# Designing a minibinder against a HicB family antitoxin

How can a small helical protein cover a surface that is polar, hydrophobic and charged by turns? The target, a type II toxin-antitoxin system HicB family antitoxin from Actinomycetota, poses this problem. Its strands and loops offer backbone groups and hydroxyls for hydrogen bonding, while a helix presents nonpolar side chains beside carboxylates. Every structure and outcome here reflects a computed view of the interface, not a laboratory measurement.

Target sequence: MFDVVIVAESEGGYSVFVPELPSVATQGETIEEARTNAQEAIEGYLEVMHEDGLPIPSVHRDRVAVHAA

Starting binder, 79 residues: SKEKKVLRQIDIFLERIADEADPEKLEEIKKIIEKAVKEKDIDILDSEKFQFLIENISDDAEIRQELKIQIKVLKRALQ

This is the structural model for those sequences.
């Protein structure tokens, strides 16, 4: 299970960031396409990590309270 | 195709790290990867020239390591 951050772009489409795997980068025209592309990209990356014996990095997740205007 | 999808993924990553990379080496890396995919030439990715570019793309060791992993993903897609 990996976190994905999907960001809507002002010119259209969606960019995908994977905090646990910073070099995994992809896009999609819809959120569903972006999610599918992210899964494929993560799976390919993990296959290389597994072959190389590299540990999957951990990320710290947090939320902060902000004062809305 | 798998290799074209991986090529696109690497292109996006390179755009995201461009501010921390040598611009001439970054451009050369993009050209070599594109040629490898277009010509199905996995051996060019093991060339001394390409390895020099990858090893000297950035002062940031994490960027260099991440790019090396992505190149291995591309090589698997080309096999």
């Amino acid at each position: 299970m990996f976190d994905v951050v999907i960001v809507a772009e002002s010119e259209g489409g969606y960019s995908v960031f994977v905090p646990e795997l910073p070099s995994v980068a992809t896009q999609g025209e819809t959120i569903e396409e972006a999610r599918t592309n992210a899964q494929e990209a993560i799976e390919g990356y993990l296959e290389v990590m597994h072959e190389d014996g590299l540990p999957i990095p951990s990320v710290h997740r947090d939320r902060v309270a902000v004062h809305a205007a | 195709s798998k290799e074209k999808k991986v090529l696109r993924q690497i292109d996006i990553f390179l755009e995201r790290i461009a501010d921390e990379a040598d611009p001439e080496k970054l451009e050369e890396i993009k050209k070599i990867i594109e040629k490898a995919v277009k010509e199905k030439d996995i051996d060019i990715l093991d060339s001394e020239k390409f390895q020099f570019l990858i090893e000297n793309i950035s002062d940031d060791a994490e960027i260099r390591q991440e790019l090396k992993i992505q190149i291995k993903v591309l090589k698997r897609a080309l096999q």

The binder engages through two helices. Helix 1 mainly faces target V16, F17 and the stretch from S23 to Q27. Helix 5 runs from target S23 along the target helix bearing Y45, V48 and the acidic E47, E51 and D52. Each candidate is made from, and compared with, the working design, meaning the best one so far.

## 1. K5R

With K5R, binding is expected to decrease relative to the starting design. In helix 1, K5 forms a salt bridge with target E40, and arginine keeps it while adding contact with target N37. However, binder R8 loses its hydrogen bond to target Q27, and binder R16 shifts its hydrogen bond from the backbone of target V16 to that of P22. These rearrangements may outweigh the local gain. K5 stays.

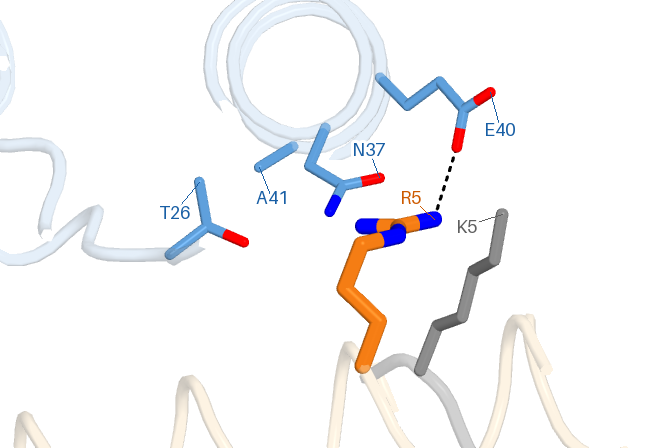
K5R near target T26, N37, E40 and A41, with the old side chain gray, the new one orange and target residues blue. Only one of the repeated predictions is pictured each time, with dashes for its possible hydrogen bonds; the description keeps to bonds found in a majority of the models.

## 2. R8N

R8N is predicted to be favorable for binding. The helix 1 arginine donates a hydrogen bond to target Q27, which the shorter asparagine scarcely reaches. The contacts do not explain the gain, but they show that a modelled hydrogen bond can be dispensable. R8N enters the working design.

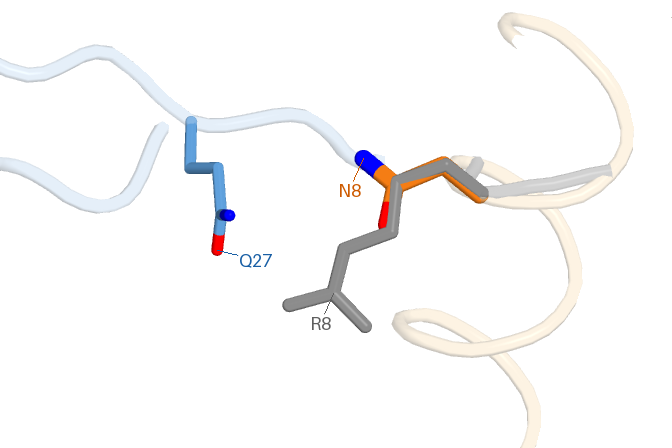
R8N beside target Q27.

## 3. R16M, Q70E and V73F

According to the prediction, the candidate with R16M, Q70E and V73F binds far worse, and it is dropped. In the working design, binder R16 and Q70 hydrogen-bond to the backbones of target V16 and S23 respectively, and V73 rests against target G44 and V48. The candidate cannot be placed reliably. Lost donors and crowding by phenylalanine are plausible causes, but no single replacement can be blamed.

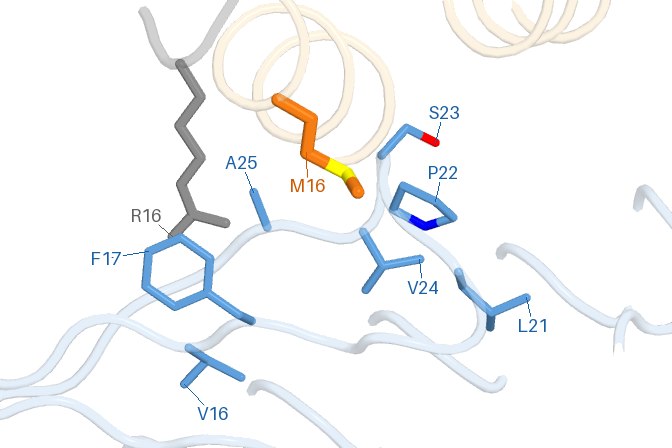
R16M laid onto the earlier design's pose, near target V16, F17 and L21 through A25.

## 4. Q70L

Applied to this binder, Q70L is predicted to be detrimental. From helix 5, glutamine hydrogen-bonds to both the backbone and the side chain of target S23. Leucine has no polar group for this job and lies against target Y45 instead. Binder E66 and R16 also lose hydrogen bonds, to target S23 and V16 respectively. Nonpolar contact seems a poor exchange here, and Q70 stays.

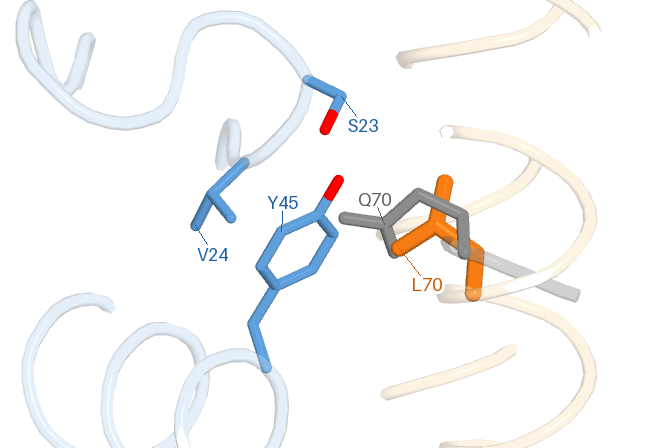
Q70L with target S23, V24 and Y45.

## 5. F13W

Once F13W is introduced, binding is expected to increase. Both aromatic side chains sit against target S23 from helix 1, so the partner is unchanged. The larger indole may cover this loop more fully, although the contacts alone do not establish that. W13 is carried forward with N8.

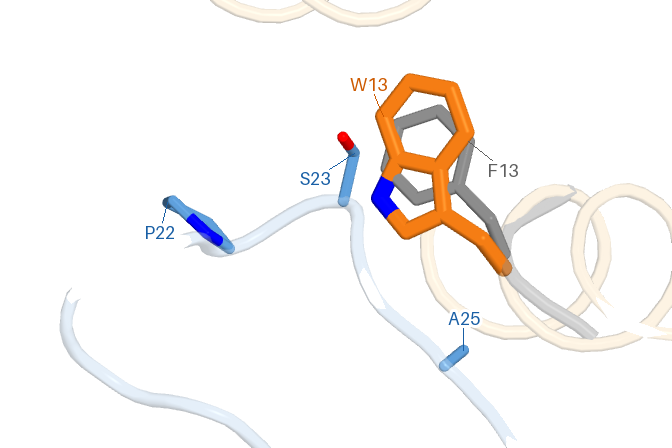
F13W near target P22, S23 and A25.

## 6. R76K

R76K is computed to be neutral for binding. The helix 5 arginine forms salt bridges with target E47 and E51, whereas lysine touches both and bridges only to E51. These glutamates apparently accept either cation. The working design keeps R76.

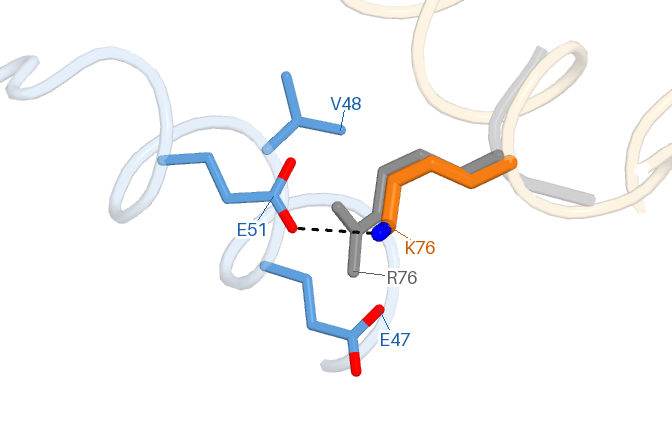
R76K facing target E47, V48 and E51.

## 7. V73A

The prediction has the V73A candidate binding far worse. Valine in helix 5 fits against target G44 and V48, but with alanine no dependable bound arrangement emerges. Glycine leaves a hollow on a helix surface, and valine's branched side chain probably fills it in a way that a lone methyl cannot. V73 is retained.

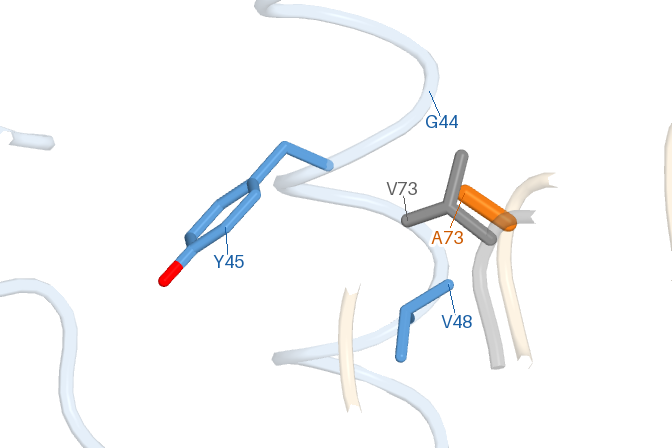
V73A opposite target G44, Y45 and V48.

## 8. Q70L

Applied to the binder that now carries W13, Q70L is predicted to harm binding. Leucine touches both target S23 and Y45 this time, yet the glutamine's hydrogen bonds to S23 vanish, as do those from binder E66 to target S23 and Y45. Extra packing by binder I69 and V73 does not appear to compensate. Q70 stays, with two backgrounds now suggesting a preference for a polar side chain.

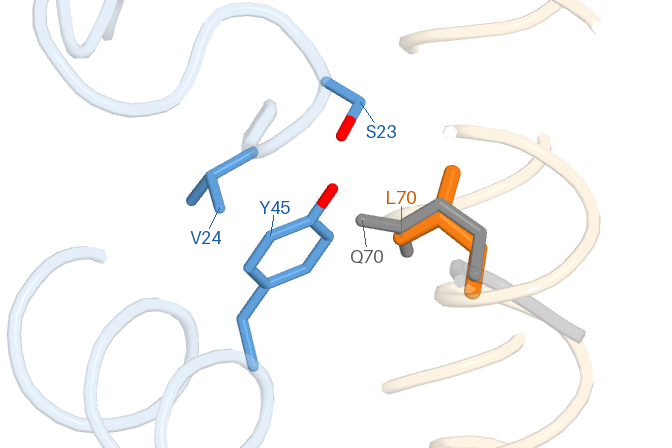
Q70L beside target S23, V24 and Y45.

## 9. R16D

With R16D, binding is expected to fall sharply. Arginine extends from helix 1 to hydrogen-bond with the backbone of target V16 and lie along F17 and A25. Aspartate only grazes target F17. It is short and cannot donate to a backbone carbonyl, and its negative charge may be unwelcome near one. R16 remains.

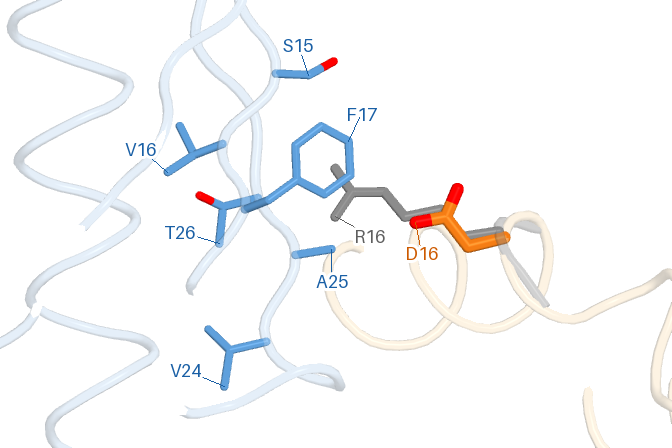
R16D near target S15 through F17 and V24 through T26.

## 10. Q9D

Q9D is modelled as favorable for binding. Glutamine in helix 1 contacts target A25 and A41, while aspartate contacts A25 and T26 and gains a hydrogen bond to T26. Nearby, binder K5 trades its salt bridge with target E40 for packing against N37 and E40 and a hydrogen bond to the N37 backbone. A short acceptor plausibly suits the target threonine. D9 joins N8 and W13 in the working design.

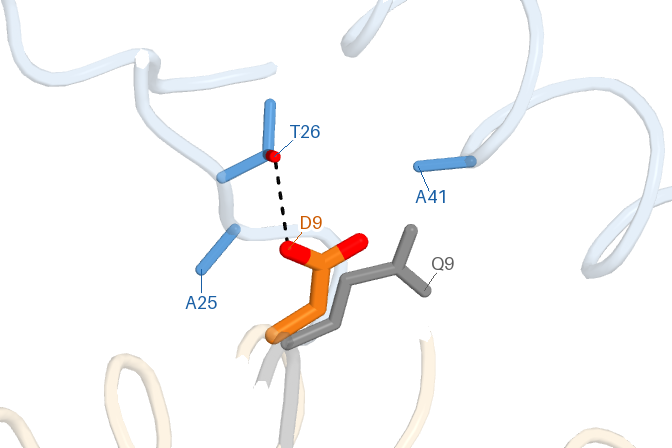
Q9D with target A25, T26 and A41.

## 11. E62D, E66D and K72I

According to the prediction, combining E62D, E66D and K72I in helix 5 makes binding far worse. Position 62 gives up its faint contact with target P22. D66 still touches target S23 but lacks the glutamate's hydrogen bonds to S23 and Y45. I72 keeps contact with target V48 but cannot form the lysine's salt bridge to target D52. Binder Q70 also loses a hydrogen bond to target S23. This candidate alone cannot separate these effects, and none of its replacements is kept.

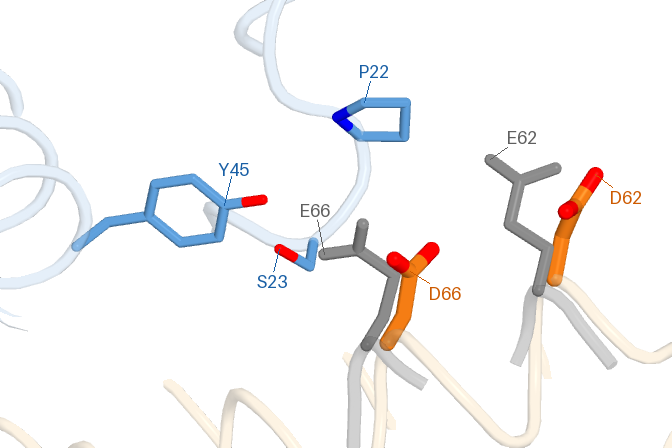
E66D and E62D near target P22, S23 and Y45.

## 12. K5Q

In this binder, K5Q is predicted to be neutral. Lysine hydrogen-bonds to the backbone of target N37 and lies against N37 and E40, whereas glutamine only brushes target T26 and N37. The lysine's contacts therefore seem to contribute little. With nothing gained, K5 stays.

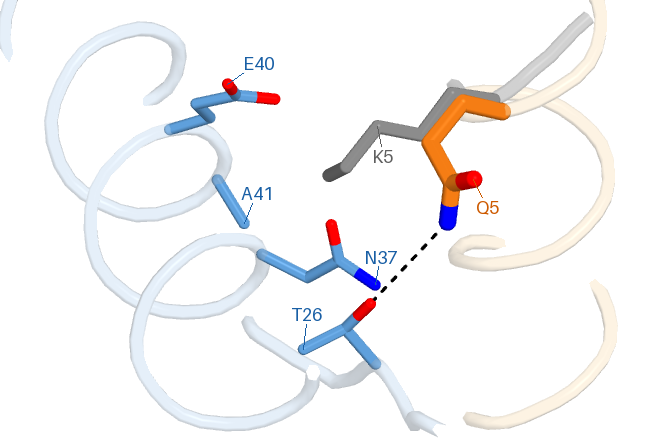
K5Q among target T26, N37, E40 and A41.

## 13. W13Y

Once W13Y is made, binding is expected to drop steeply. Tryptophan rests on target S23, while the tyrosine candidate yields no trustworthy complex. Smaller size is an unlikely explanation by itself, since phenylalanine supports an interface in earlier designs. The added hydroxyl may be poorly accommodated, though no contacts are available to confirm it. W13 is retained.

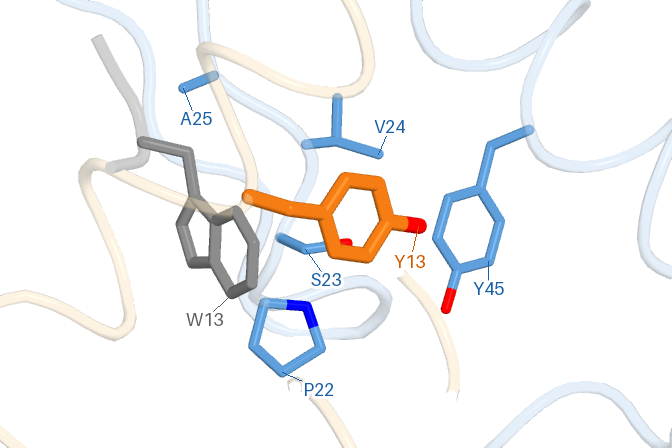
W13Y laid onto the earlier design's pose, with target P22 through A25 and Y45.

## 14. E62M

E62M is predicted to be strongly unfavorable for binding. The helix 5 glutamate makes only glancing contact with target P22, yet with methionine the binder's placement becomes uncertain. So slight a contact does not explain so large a loss. E62 stays.

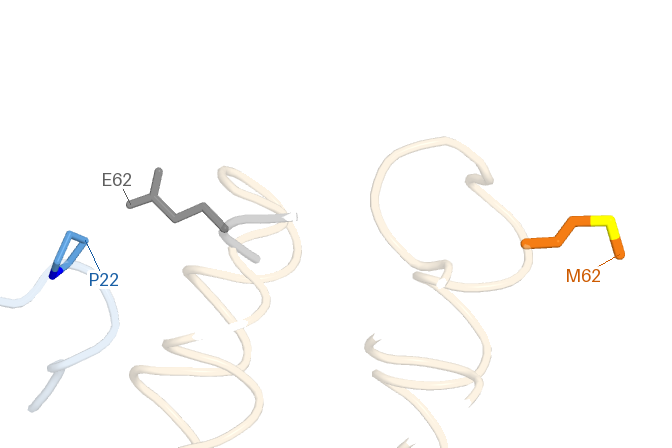
E62M laid onto the earlier design's pose, beside target P22.

## 15. R76H

By the prediction, the R76H candidate binds about as well as the working design. The salt bridges to target E47 and E51 give way to packing against E47 and V48 and a hydrogen bond to E51. Together with the lysine result, this suggests that several hydrogen-bond donors can serve here, perhaps without a full charge. R76H is not adopted.

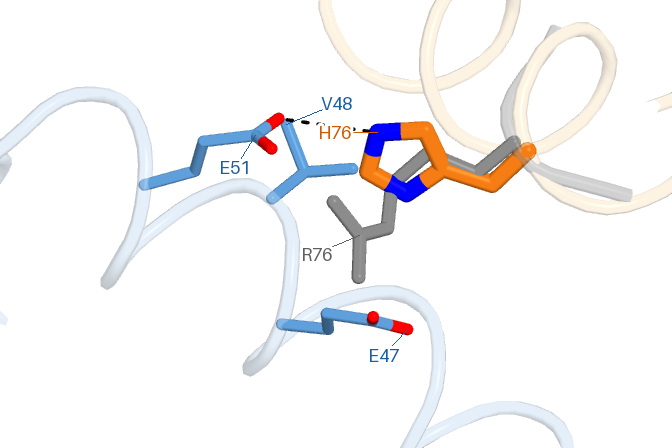
R76H facing target E47, V48 and E51.

## 16. R16A

Applied to the working design, R16A is predicted to weaken binding. Alanine makes no persistent target contact, giving up the hydrogen bond to target V16 and the packing against F17 and A25. The loss is smaller than with aspartate, which suggests one cost for removing arginine's reach and another for introducing an acid. R16 remains.

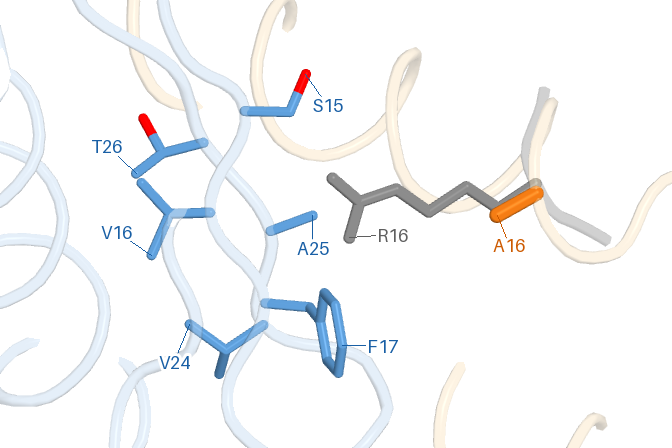
R16A near target S15 through F17 and V24 through T26.

## 17. E66D

With E66D alone, binding is expected to stay level. The shorter acid loses the hydrogen bond to target S23 but still touches it and still bonds to target Y45. The large loss in candidate 11 thus probably involves E62D, K72I or an interaction among the replacements. E66 is kept.

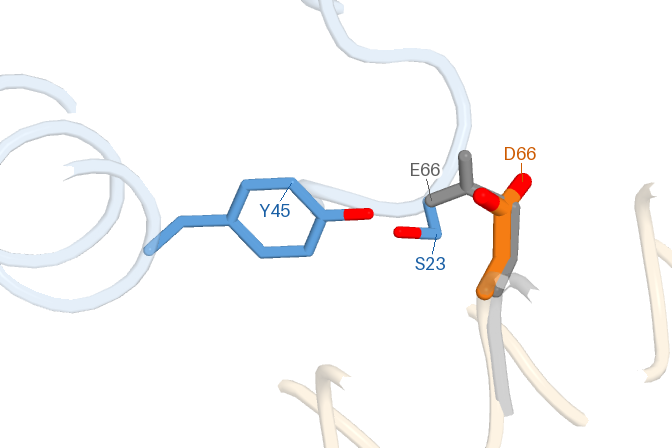
E66D with target S23 and Y45.

## 18. A21L, Q70N and R76K

Together, A21L, Q70N and R76K are computed to be favorable for binding. Binder position 21 lies in a loop and has no lasting target contact before or after. N70 preserves the hydrogen bonds to target S23 and shifts its packing to target Y45, while K76 retains the salt bridges to target E47 and E51. Binder E66 loses its hydrogen bonds to target S23 and Y45.

Asparagine may help by keeping the amide that leucine lacks, and R76K alone is neutral in an earlier background. Still, neither Q70N nor A21L is tested separately, so the credit belongs to the set. All three are carried forward.

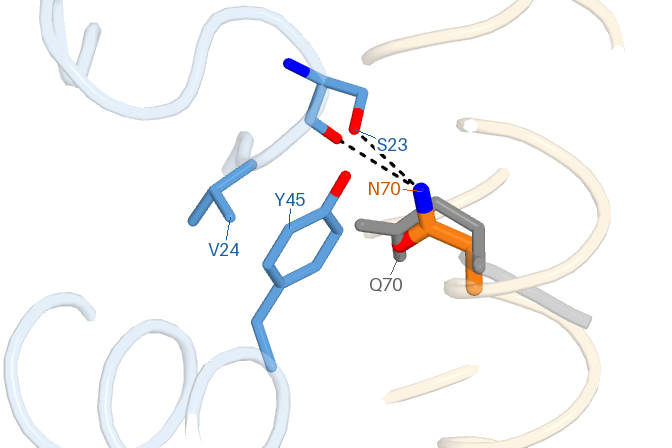
Q70N near target S23, V24 and Y45.

## 19. E66K

According to the prediction, the E66K candidate binds much like the working design. Glutamate now merely rests against target S23, and lysine does the same, although binder N70 loses a hydrogen bond to that serine. Tolerance of a charge reversal suggests that charge matters little at position 66 in this background. E66 stays.

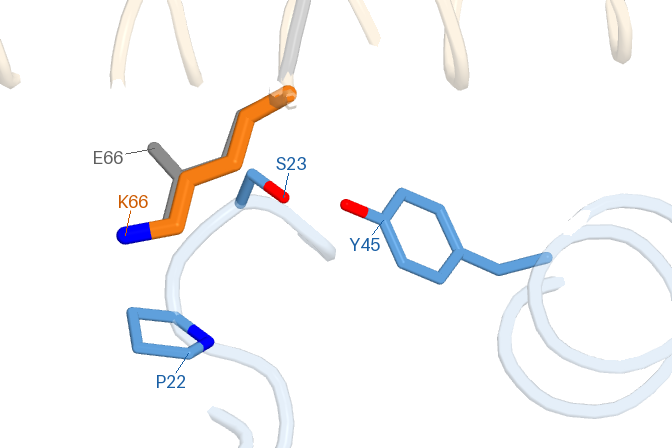
E66K beside target P22, S23 and Y45.

## The resulting design

The best design overall is candidate 18, which carries R8N, Q9D, F13W, A21L, Q70N and R76K. It is predicted to bind far better than the starting design, and its interface is modelled with confidence.

Final sequence: SKEKKVLNDIDIWLERIADELDPEKLEEIKKIIEKAVKEKDIDILDSEKFQFLIENISDDAEIRQELKINIKVLKKALQ

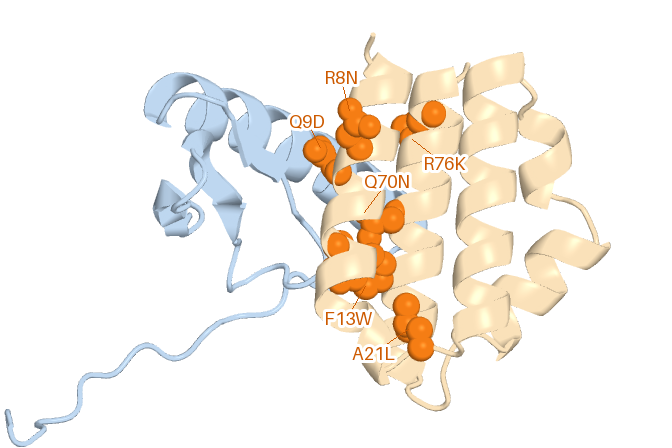
The whole final complex, with the target pale blue, the binder pale orange and side chains that differ from the start as orange spheres.

## What this target wants from a binder

On binder helix 1, the predictions favor aspartate at 9 to hydrogen-bond with target T26, tryptophan at 13 against target S23, and arginine at 16 to reach the backbone of target V16. Asparagine is preferred to arginine at 8, despite making little contact.

On helix 5, they favor an amide at 70 to bond with target S23 and valine at 73 against target V48. Position 76 accepts arginine, lysine or histidine opposite the target's glutamates, and position 66 tolerates either charge. Binder I12 and I69 supply nonpolar packing and K72 pairs with target D52, although none of these is tested alone.

The predictions disfavor alanine or aspartate at 16, leucine at 70, alanine at 73, tyrosine at 13, arginine at 5 and, for unclear reasons, methionine at 62. Overall, they favor a binder that offers hydrogen bonds to the target's strands and S23 loop and well-fitted nonpolar side chains to its helix.